A binder for this site on a carbohydrate binding module family 25 domain-containing protein from Bacillota had two kinds of surface to deal with. Aromatic side chains on loops offered nonpolar area to bury, while nearby strands presented acidic groups, hydroxyls and backbone atoms, which are costly to strip of water unless they find hydrogen-bond partners. All structures and binding effects described here were computed, not measured.

Target sequence: MANPTRFGSGEMKLKAMHDAGYPGGVVVDPTPITAGEEVTVLYNGLLGKEGSGQVYLHYGYGGHDDWRNVTDVRMEKTGWGWVSSVVMPEHEGRFNFCFRDGANNWDNNNGLNWSFEIHNGSQRY

Starting minibinder, 64 residues: LRYKEYGVSEADYKVALMFAVSRRLGYAVSLSKAEEKYLSMSPEEQEEILEEAYDLMEEQFGLR

A model of the two together, with the target as the first chain:
């Protein structure tokens, strides 16, 4: 079984992408998330294998179960999956998201969604 | 850029670049951070990054 050692120094994230260690086929980079900085979301989950043609990142901020500023962003298809980038806001708590296609099929991680704390950082950020 | 000559999309190229830059830095970066880092590198470093990015795409997409 092939191990993608060609990616080198990103070893833990690359290994997890190759293994089934990323729930729902989702990678978020960078983590931990820092307010004001860009985060890239890669998705190669259930919707990514369907020939529906377009996947959207459906995201919002605030609490895990109380999303604010909900937005849909059209993702771009690549050979590694669907990709989109989002600049993290200040003072919002968490970055929460799931995925949909153009036919209103949803992948919400079996109802759990995905949720990452947005760190306000200290003086470095 | 040369990704058009390889028949890959701009998005494919950007992700490959992100992977190549992350490998060189030793930590993961976002798409735009990867481009920022790449543009700040010397021409020699840029060429090494591009070679790695195209190698990644050739392996992933069977472009050989």
């Amino acid at each position: 079984m092939a191990n993608p050692t060609r990616f080198g120094s990103g070893e833990m994230k690359l290994k997890a992408m190759h293994d089934a260690g990323y729930p729902g086929g989702v990678v978020v980079d960078p983590t931990p998330i820092t307010a004001g900085e860009e985060v890239t979301v890669l998705y190669n989950g259930l919707l990514g294998k369907e020939g529906s043609g377009q996947v959207y990142l459906h995201y919002g901020y605030g609490g895990h179960d109380d999303w604010r500023n909900v937005t849909d962003v059209r993702m771009e298809k690549t050979g590694w999956g669907w990709v989109s980038s989002v600049v993290m806001p200040e003072h919002e708590g968490r970055f929460n998201f799931c995925f949909r296609d153009g036919a209103n099929n949803w992948d919400n991680n079996n109802g759990l969604n995905w949720s990452f704390e947005i760190h306000n950082g200290s003086q470095r950020y | 850029l040369r990704y058009k000559e390889y028949g890959v999309s701009e998005a494919d190229y950007k992700v490959a670049l992100m992977f190549a830059v992350s490998r060189r830095l030793g930590y993961a970066v976002s798409l735009s951070k990867a481009e920022e880092k790449y543009l700040s590198m010397s021409p020699e470093e840029q060429e090494e990054i591009l070679e790695e990015a195209y190698d990644l795409m050739e392996e992933q997409f069977g472009l050989r």

In the starting model, binder helices 2 and 4 gathered around target Trp80, and the stretch leading into helix 3 lay along target Glu38 to Thr40. Each step mutated the parent sequence, meaning the best binder up to that point.

Step 1 introduced G26S+Q60L, and predicted binding was greatly reduced. Binder Gly26, in a loop, had no steady target contact, whereas Gln60 on helix 4 hydrogen-bonded to target Trp80 and the Gly79 backbone. A leucine side chain cannot make those bonds, and replacing glycine may have strained the loop. The variant could not be placed reliably on the target, so both explanations remained inferences.

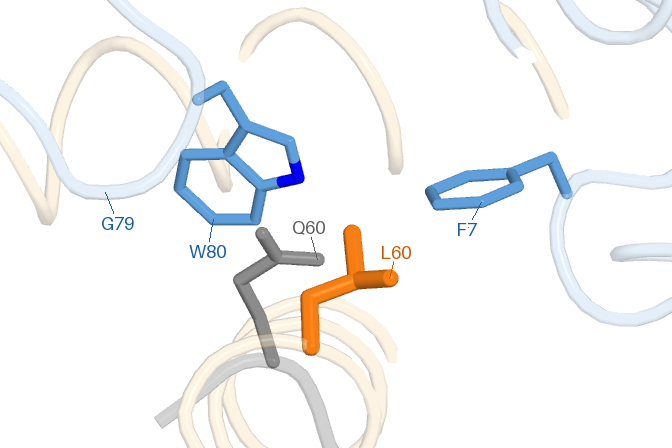
Q60L laid onto the parent's pose, with the old side chain in gray, the new one in orange and target Phe7, Gly79 and Trp80 in blue. The close-ups each come from a single predicted structure, whose polar contacts are dashed; only those that persist from model to model count as bonds in the text.

With D12E+A16L, both on helix 2, step 2 came out far behind in the prediction. Binder Asp12 had rested against target Thr78 and hydrogen-bonded to the Gly79 backbone, while binder Ala16 sat against target Trp80. No dependable complex emerged. Both replacements are larger, so crowding against the target loop was a plausible cause.

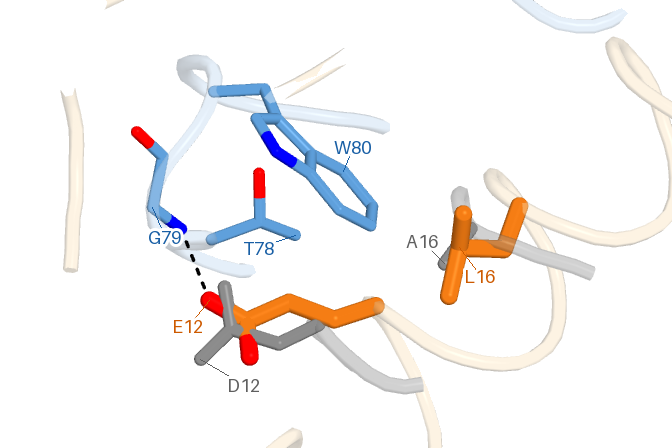
D12E+A16L beside target Thr78, Gly79 and Trp80.

Step 3, M18L+S30R, was expected to give a much weaker binder. In the parent, Met18 on helix 2 touched target Thr40, and the binder's loop residue Ser30 lay against target Glu38 and Val39, hydrogen-bonding to the former. The variant's position was unresolved. Arginine might seem a natural partner for glutamate, but it may have been too long here, or branched leucine may have fitted less well than methionine.

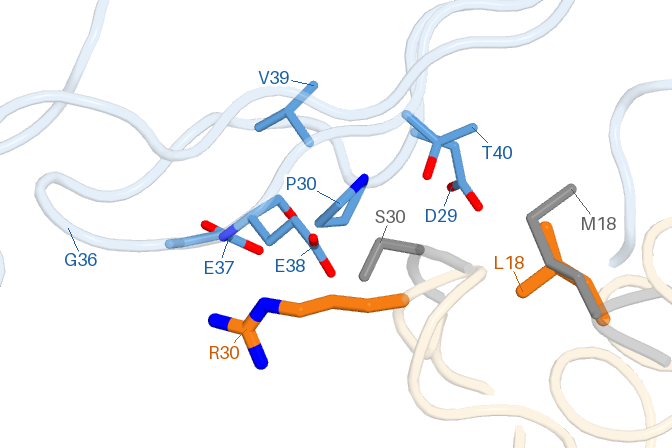
M18L+S30R with target Asp29, Glu38, Val39 and Thr40.

V15A+F19Y, in step 4, was far inferior by the score. On helix 2, Val15 had contacted target Trp80 and Val83, and binder Phe19 had contacted target Met17 and Trp80. Trimming valine removes nonpolar surface, and tyrosine brings a hydroxyl into greasy surroundings. Either could have hurt, and there was no trustworthy structure to tell them apart.

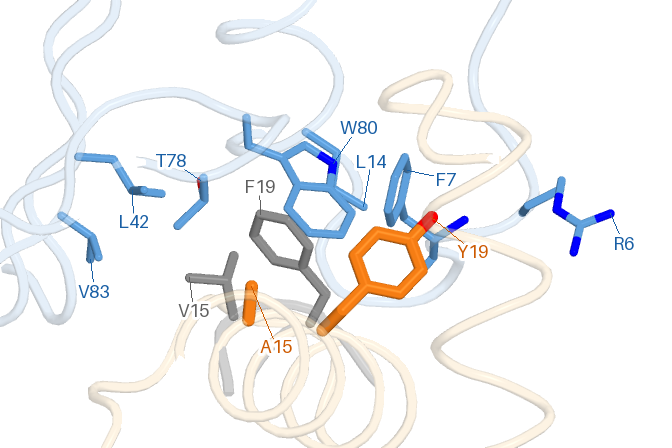
V15A+F19Y overlaid on the parent's pose, among target Leu14, Trp80 and Val83.

In step 5, R23E+R24F on helix 2 improved predicted binding. Binder Arg23 had leaned on target Phe7 and Gly8, but the binder now shifted, and its Glu23 only grazed target Met17. Position 24 had no steady contact before or after, so these contacts did not explain the gain. Both mutations entered the parent sequence.

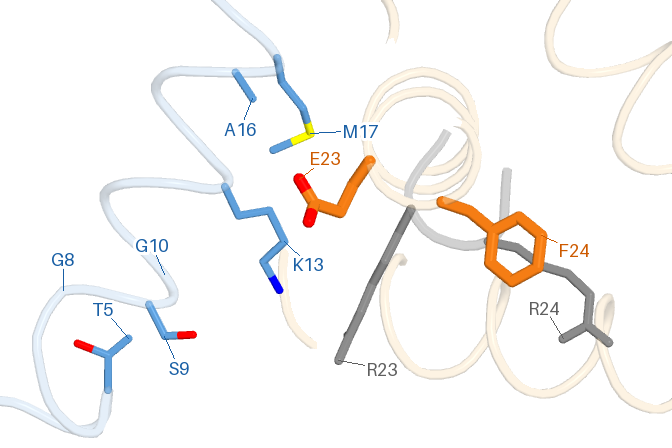
R23E+R24F near target Gly8, Lys13 and Met17.

Step 6 tried E52F+Q60K on helix 4 and left predicted binding essentially unchanged. Binder Phe52 reached target Phe7, where Glu52 had made no lasting contact. Binder Lys60 stayed against target Gly79 and Trp80 but lacked glutamine's hydrogen bonds. A gain may have offset a loss, or neither mattered much. The parent sequence was kept.

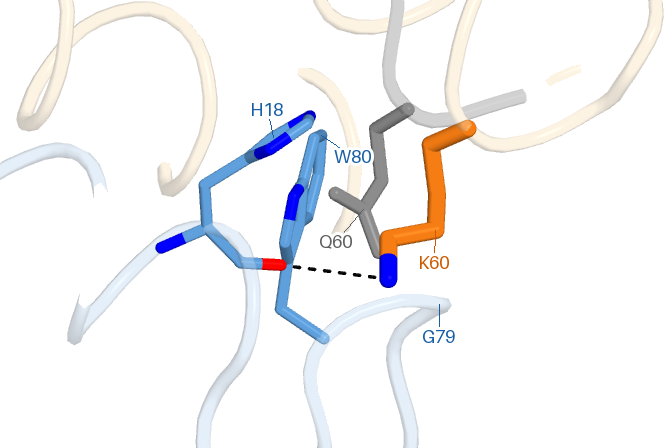
Q60K with target His18, Gly79 and Trp80.

A28S+L31V put step 7 behind in the prediction. Binder Ser28, in the loop, touched target Asp29 as alanine had, and binder Val31 on helix 3 kept leucine's packing and backbone hydrogen bond with target Thr40. Elsewhere, binder Glu52 met target Phe7, and binder Phe19 lost target His18. With the contacts at both mutated sites preserved, the cause was unclear.

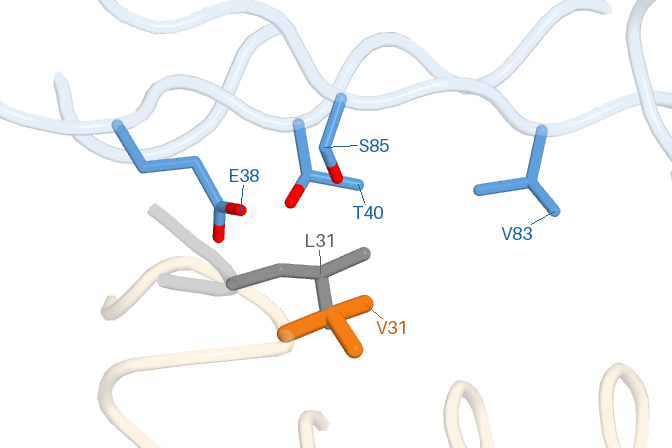
L31V beside target Glu38, Thr40, Val83 and Ser85.

For F19M+L31V in step 8, predicted binding was sharply reduced. Binder Val31 again held on to target Thr40. Binder Met19 kept target Trp80 but exchanged Met17 and His18 for Leu14, and the binder moved on the surface. A flexible chain may have braced this patch less well than a ring, although the effect of F19M was not isolated.

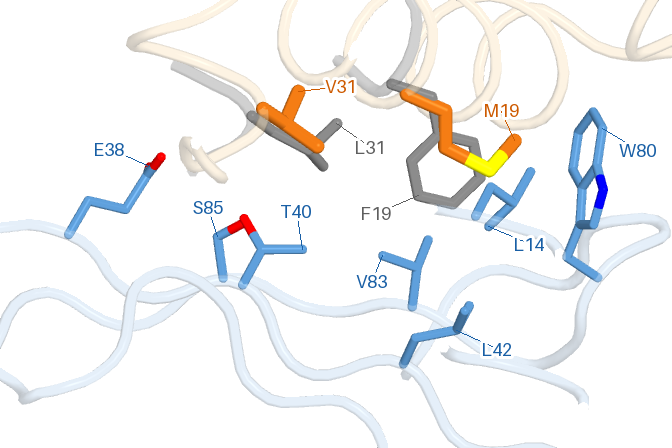
F19M+L31V with target Leu14, Thr40 and Trp80.

Step 9 combined A28S+S32G+M57L+Q60K and came out ahead in the prediction. Binder Ser28 stayed against target Asp29. On helix 3, Gly32 gave up serine's side-chain hydrogen bond to target Glu38 but kept the backbone one. On helix 4, Leu57 took over methionine's contact with target Trp80, and binder Lys60 lay against target Gly79 and Trp80 without hydrogen bonds. Binder Glu52 gained target Phe7, while binder Phe19 and Phe61 lost target His18 and Trp80, respectively.

The side-chain hydrogen bonds at positions 32 and 60 thus appeared dispensable in this combination, though no single mutation could be credited with the gain. All four were carried into the parent sequence.

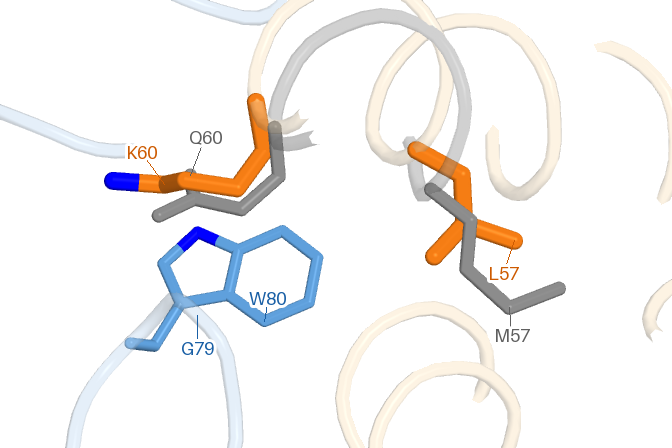
M57L+Q60K next to target Gly79 and Trp80.

D12E+E23K+S28A+L57P, step 10, was expected to bind far more weakly. The parent's Asp12 had hydrogen-bonded to target Gly79, its Glu23 had touched target Phe7 and Lys13, and its Ser28 and Leu57 had met target Asp29 and Trp80, respectively. The variant found no convincing placement. Proline could have disrupted helix 4, lysine could have been repelled by target Lys13, and D12E was again a suspect.

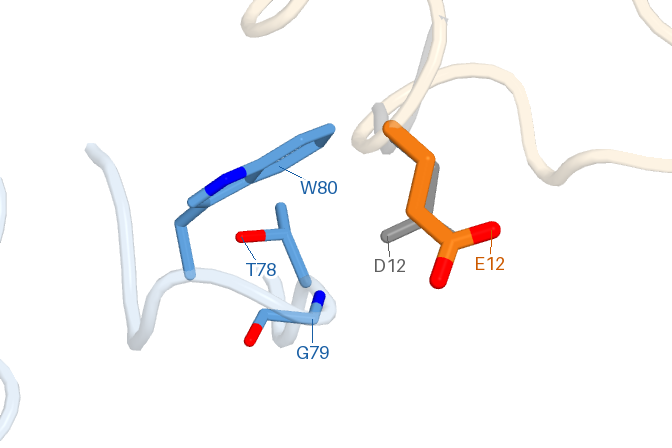
D12E superimposed on the parent's pose at target Thr78, Gly79 and Trp80.

Step 11 made F19M+E23R+G32S+K60H, which was markedly inferior by the score. Binder Ser32 and His60 restored hydrogen bonds to target Glu38 and the Gly79 backbone, and binder Phe61 regained target Trp80. However, binder Met19 kept only target Trp80, losing Leu14 and Met17. Binder Arg23 touched target Phe7 but not Lys13, and binder Phe24 and Glu52 both lost target Phe7. The added hydrogen bonds apparently could not make up for the thinner packing.

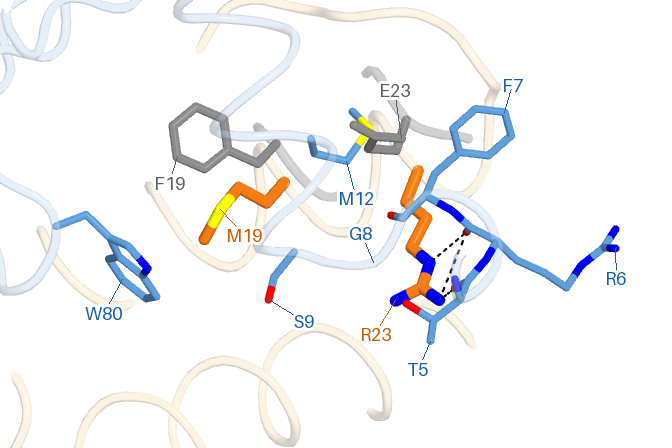
F19M+E23R with target Phe7, Gly8 and Trp80.

Step 12 placed A11L+D12S on helix 2, and predicted binding was reduced. Binder Leu11 added target Thr78 to alanine's contact with Glu76. Binder Ser12 kept the hydrogen bond to target Gly79 and added a backbone one to Trp80, but no longer rested on Thr78. Binder Val15 lost target Val83, and binder Lys60 lost target Gly79, suggesting that local gains came at the expense of the neighboring fit.

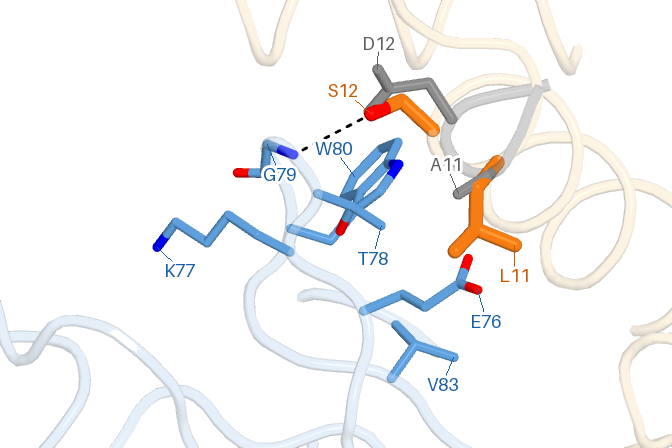
A11L+D12S along target Glu76 to Trp80, with Val83.

F19M+E52F, in step 13, came out about level with the parent sequence in the prediction. Binder Met19 again retained only target Trp80, while binder Phe52 replaced glutamate against target Phe7. Methionine at position 19 was therefore not always accompanied by a penalty. Aromatic packing at position 52 may have compensated, but the pair was not adopted.

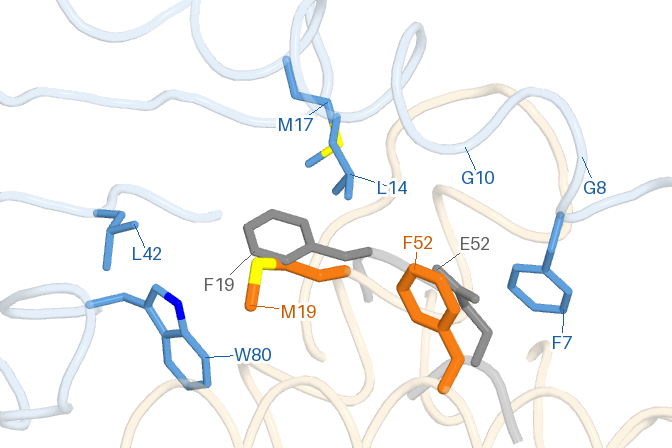
F19M+E52F among target Phe7, Leu14, Met17 and Trp80.

Step 14, V15R+G32M+E51I+E59D, fell far behind in the prediction. Binder Val15 had nestled among target Thr78, Trp80 and Val83, and binder Gly32 had bonded through its backbone to target Glu38. On helix 4, Glu51 had no regular partner and Glu59 touched target Glu11. Forcing a long, charged arginine into valine's largely nonpolar niche seemed the likeliest problem, but the modelled complex was too uncertain to confirm it.

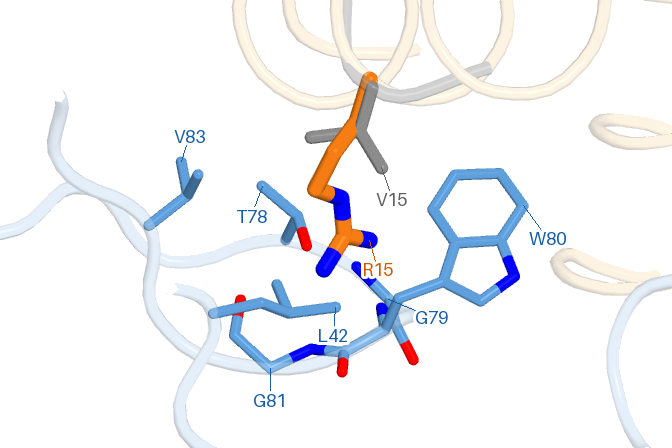
V15R laid onto the parent's pose, near target Thr78, Trp80 and Val83.

After L31V+E52F in step 15, predicted binding was about unchanged. Binder Val31 preserved the interactions with target Thr40, and binder Phe52 reached target Leu14 as well as Phe7. Target Arg6 gained a contact with binder Phe24 and a salt bridge with binder Glu45. The extra contacts brought no clear net benefit, and the parent sequence stood.

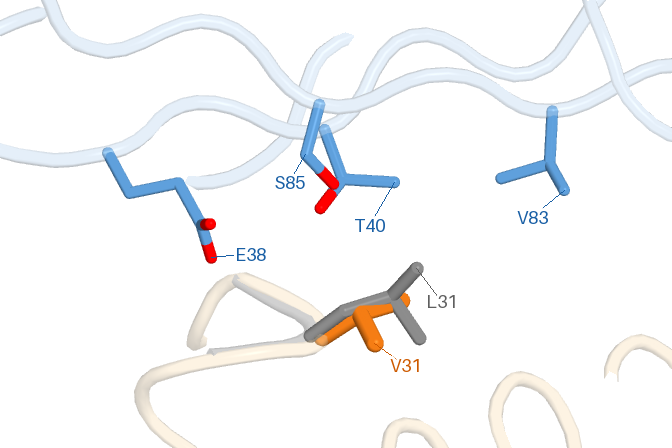
L31V facing target Glu38, Thr40, Val83 and Ser85.

S30N+E51Q+E52R+K60S, step 16, was expected to be a far weaker binder. Binder Asn30 bonded to the backbone of target Glu38 instead of its side chain and lost Val39, while binder position 51 still had no steady contact. Binder Arg52 left target Phe7 for a salt bridge with Glu11. Binder Ser60 lost target Gly79 but hydrogen-bonded to Trp80, which binder Phe61 also touched again. The binder shifted, its Glu23 lost target Lys13, and its Gly32 lost the backbone bond to target Glu38. The new polar pairings may have come with a poorer alignment along the strand.

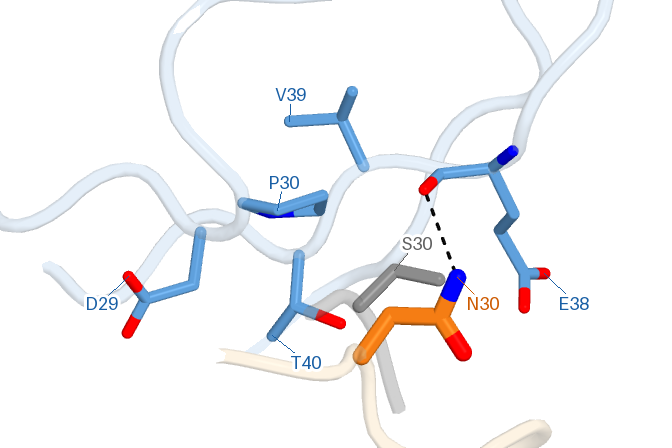
S30N with target Asp29, Glu38, Val39 and Thr40.

The best design overall was the one from step 9, carrying R23E+R24F+A28S+S32G+M57L+Q60K. Its predicted binding was improved over the start, and its interface was modelled with confidence.

Final sequence: LRYKEYGVSEADYKVALMFAVSEFLGYSVSLGKAEEKYLSMSPEEQEEILEEAYDLLEEKFGLR

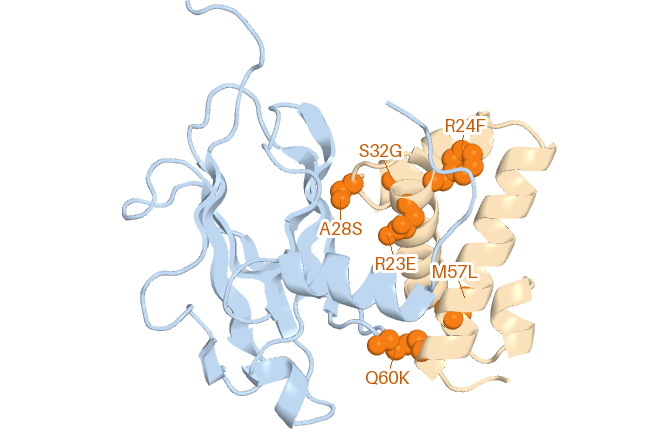
The whole final complex, with the target in pale blue, the binder in pale orange and side chains that differ from the start as orange spheres.

Taken together, the predictions favored a nonpolar cradle for target Trp80, built from binder Val15, a small Ala16, Phe19 and Leu57, with Lys60 alongside. Binder Asp12 hydrogen-bonded to the same target loop, and the ring at position 19 extended the packing to target Leu14 and Met17. Along target Glu38 to Thr40, they favored a small hydroxyl at binder position 30, backbone hydrogen bonds from 31 and 32, and nonpolar side chains at 18 and 31. Near target Phe7 and Lys13, the binder pair Glu23 and Phe24 was preferred to two arginines, and either glutamate or phenylalanine served at 52.

Because mutations always came in groups, the warnings were tentative. The predictions went against variants with larger side chains at binder positions 12, 16 or 30, alanine or arginine at 15, or proline in helix 4, and methionine at 19 held level only alongside Phe52. In general, they favored preserving the packing and strand alignment over adding hydrogen bonds or salt bridges.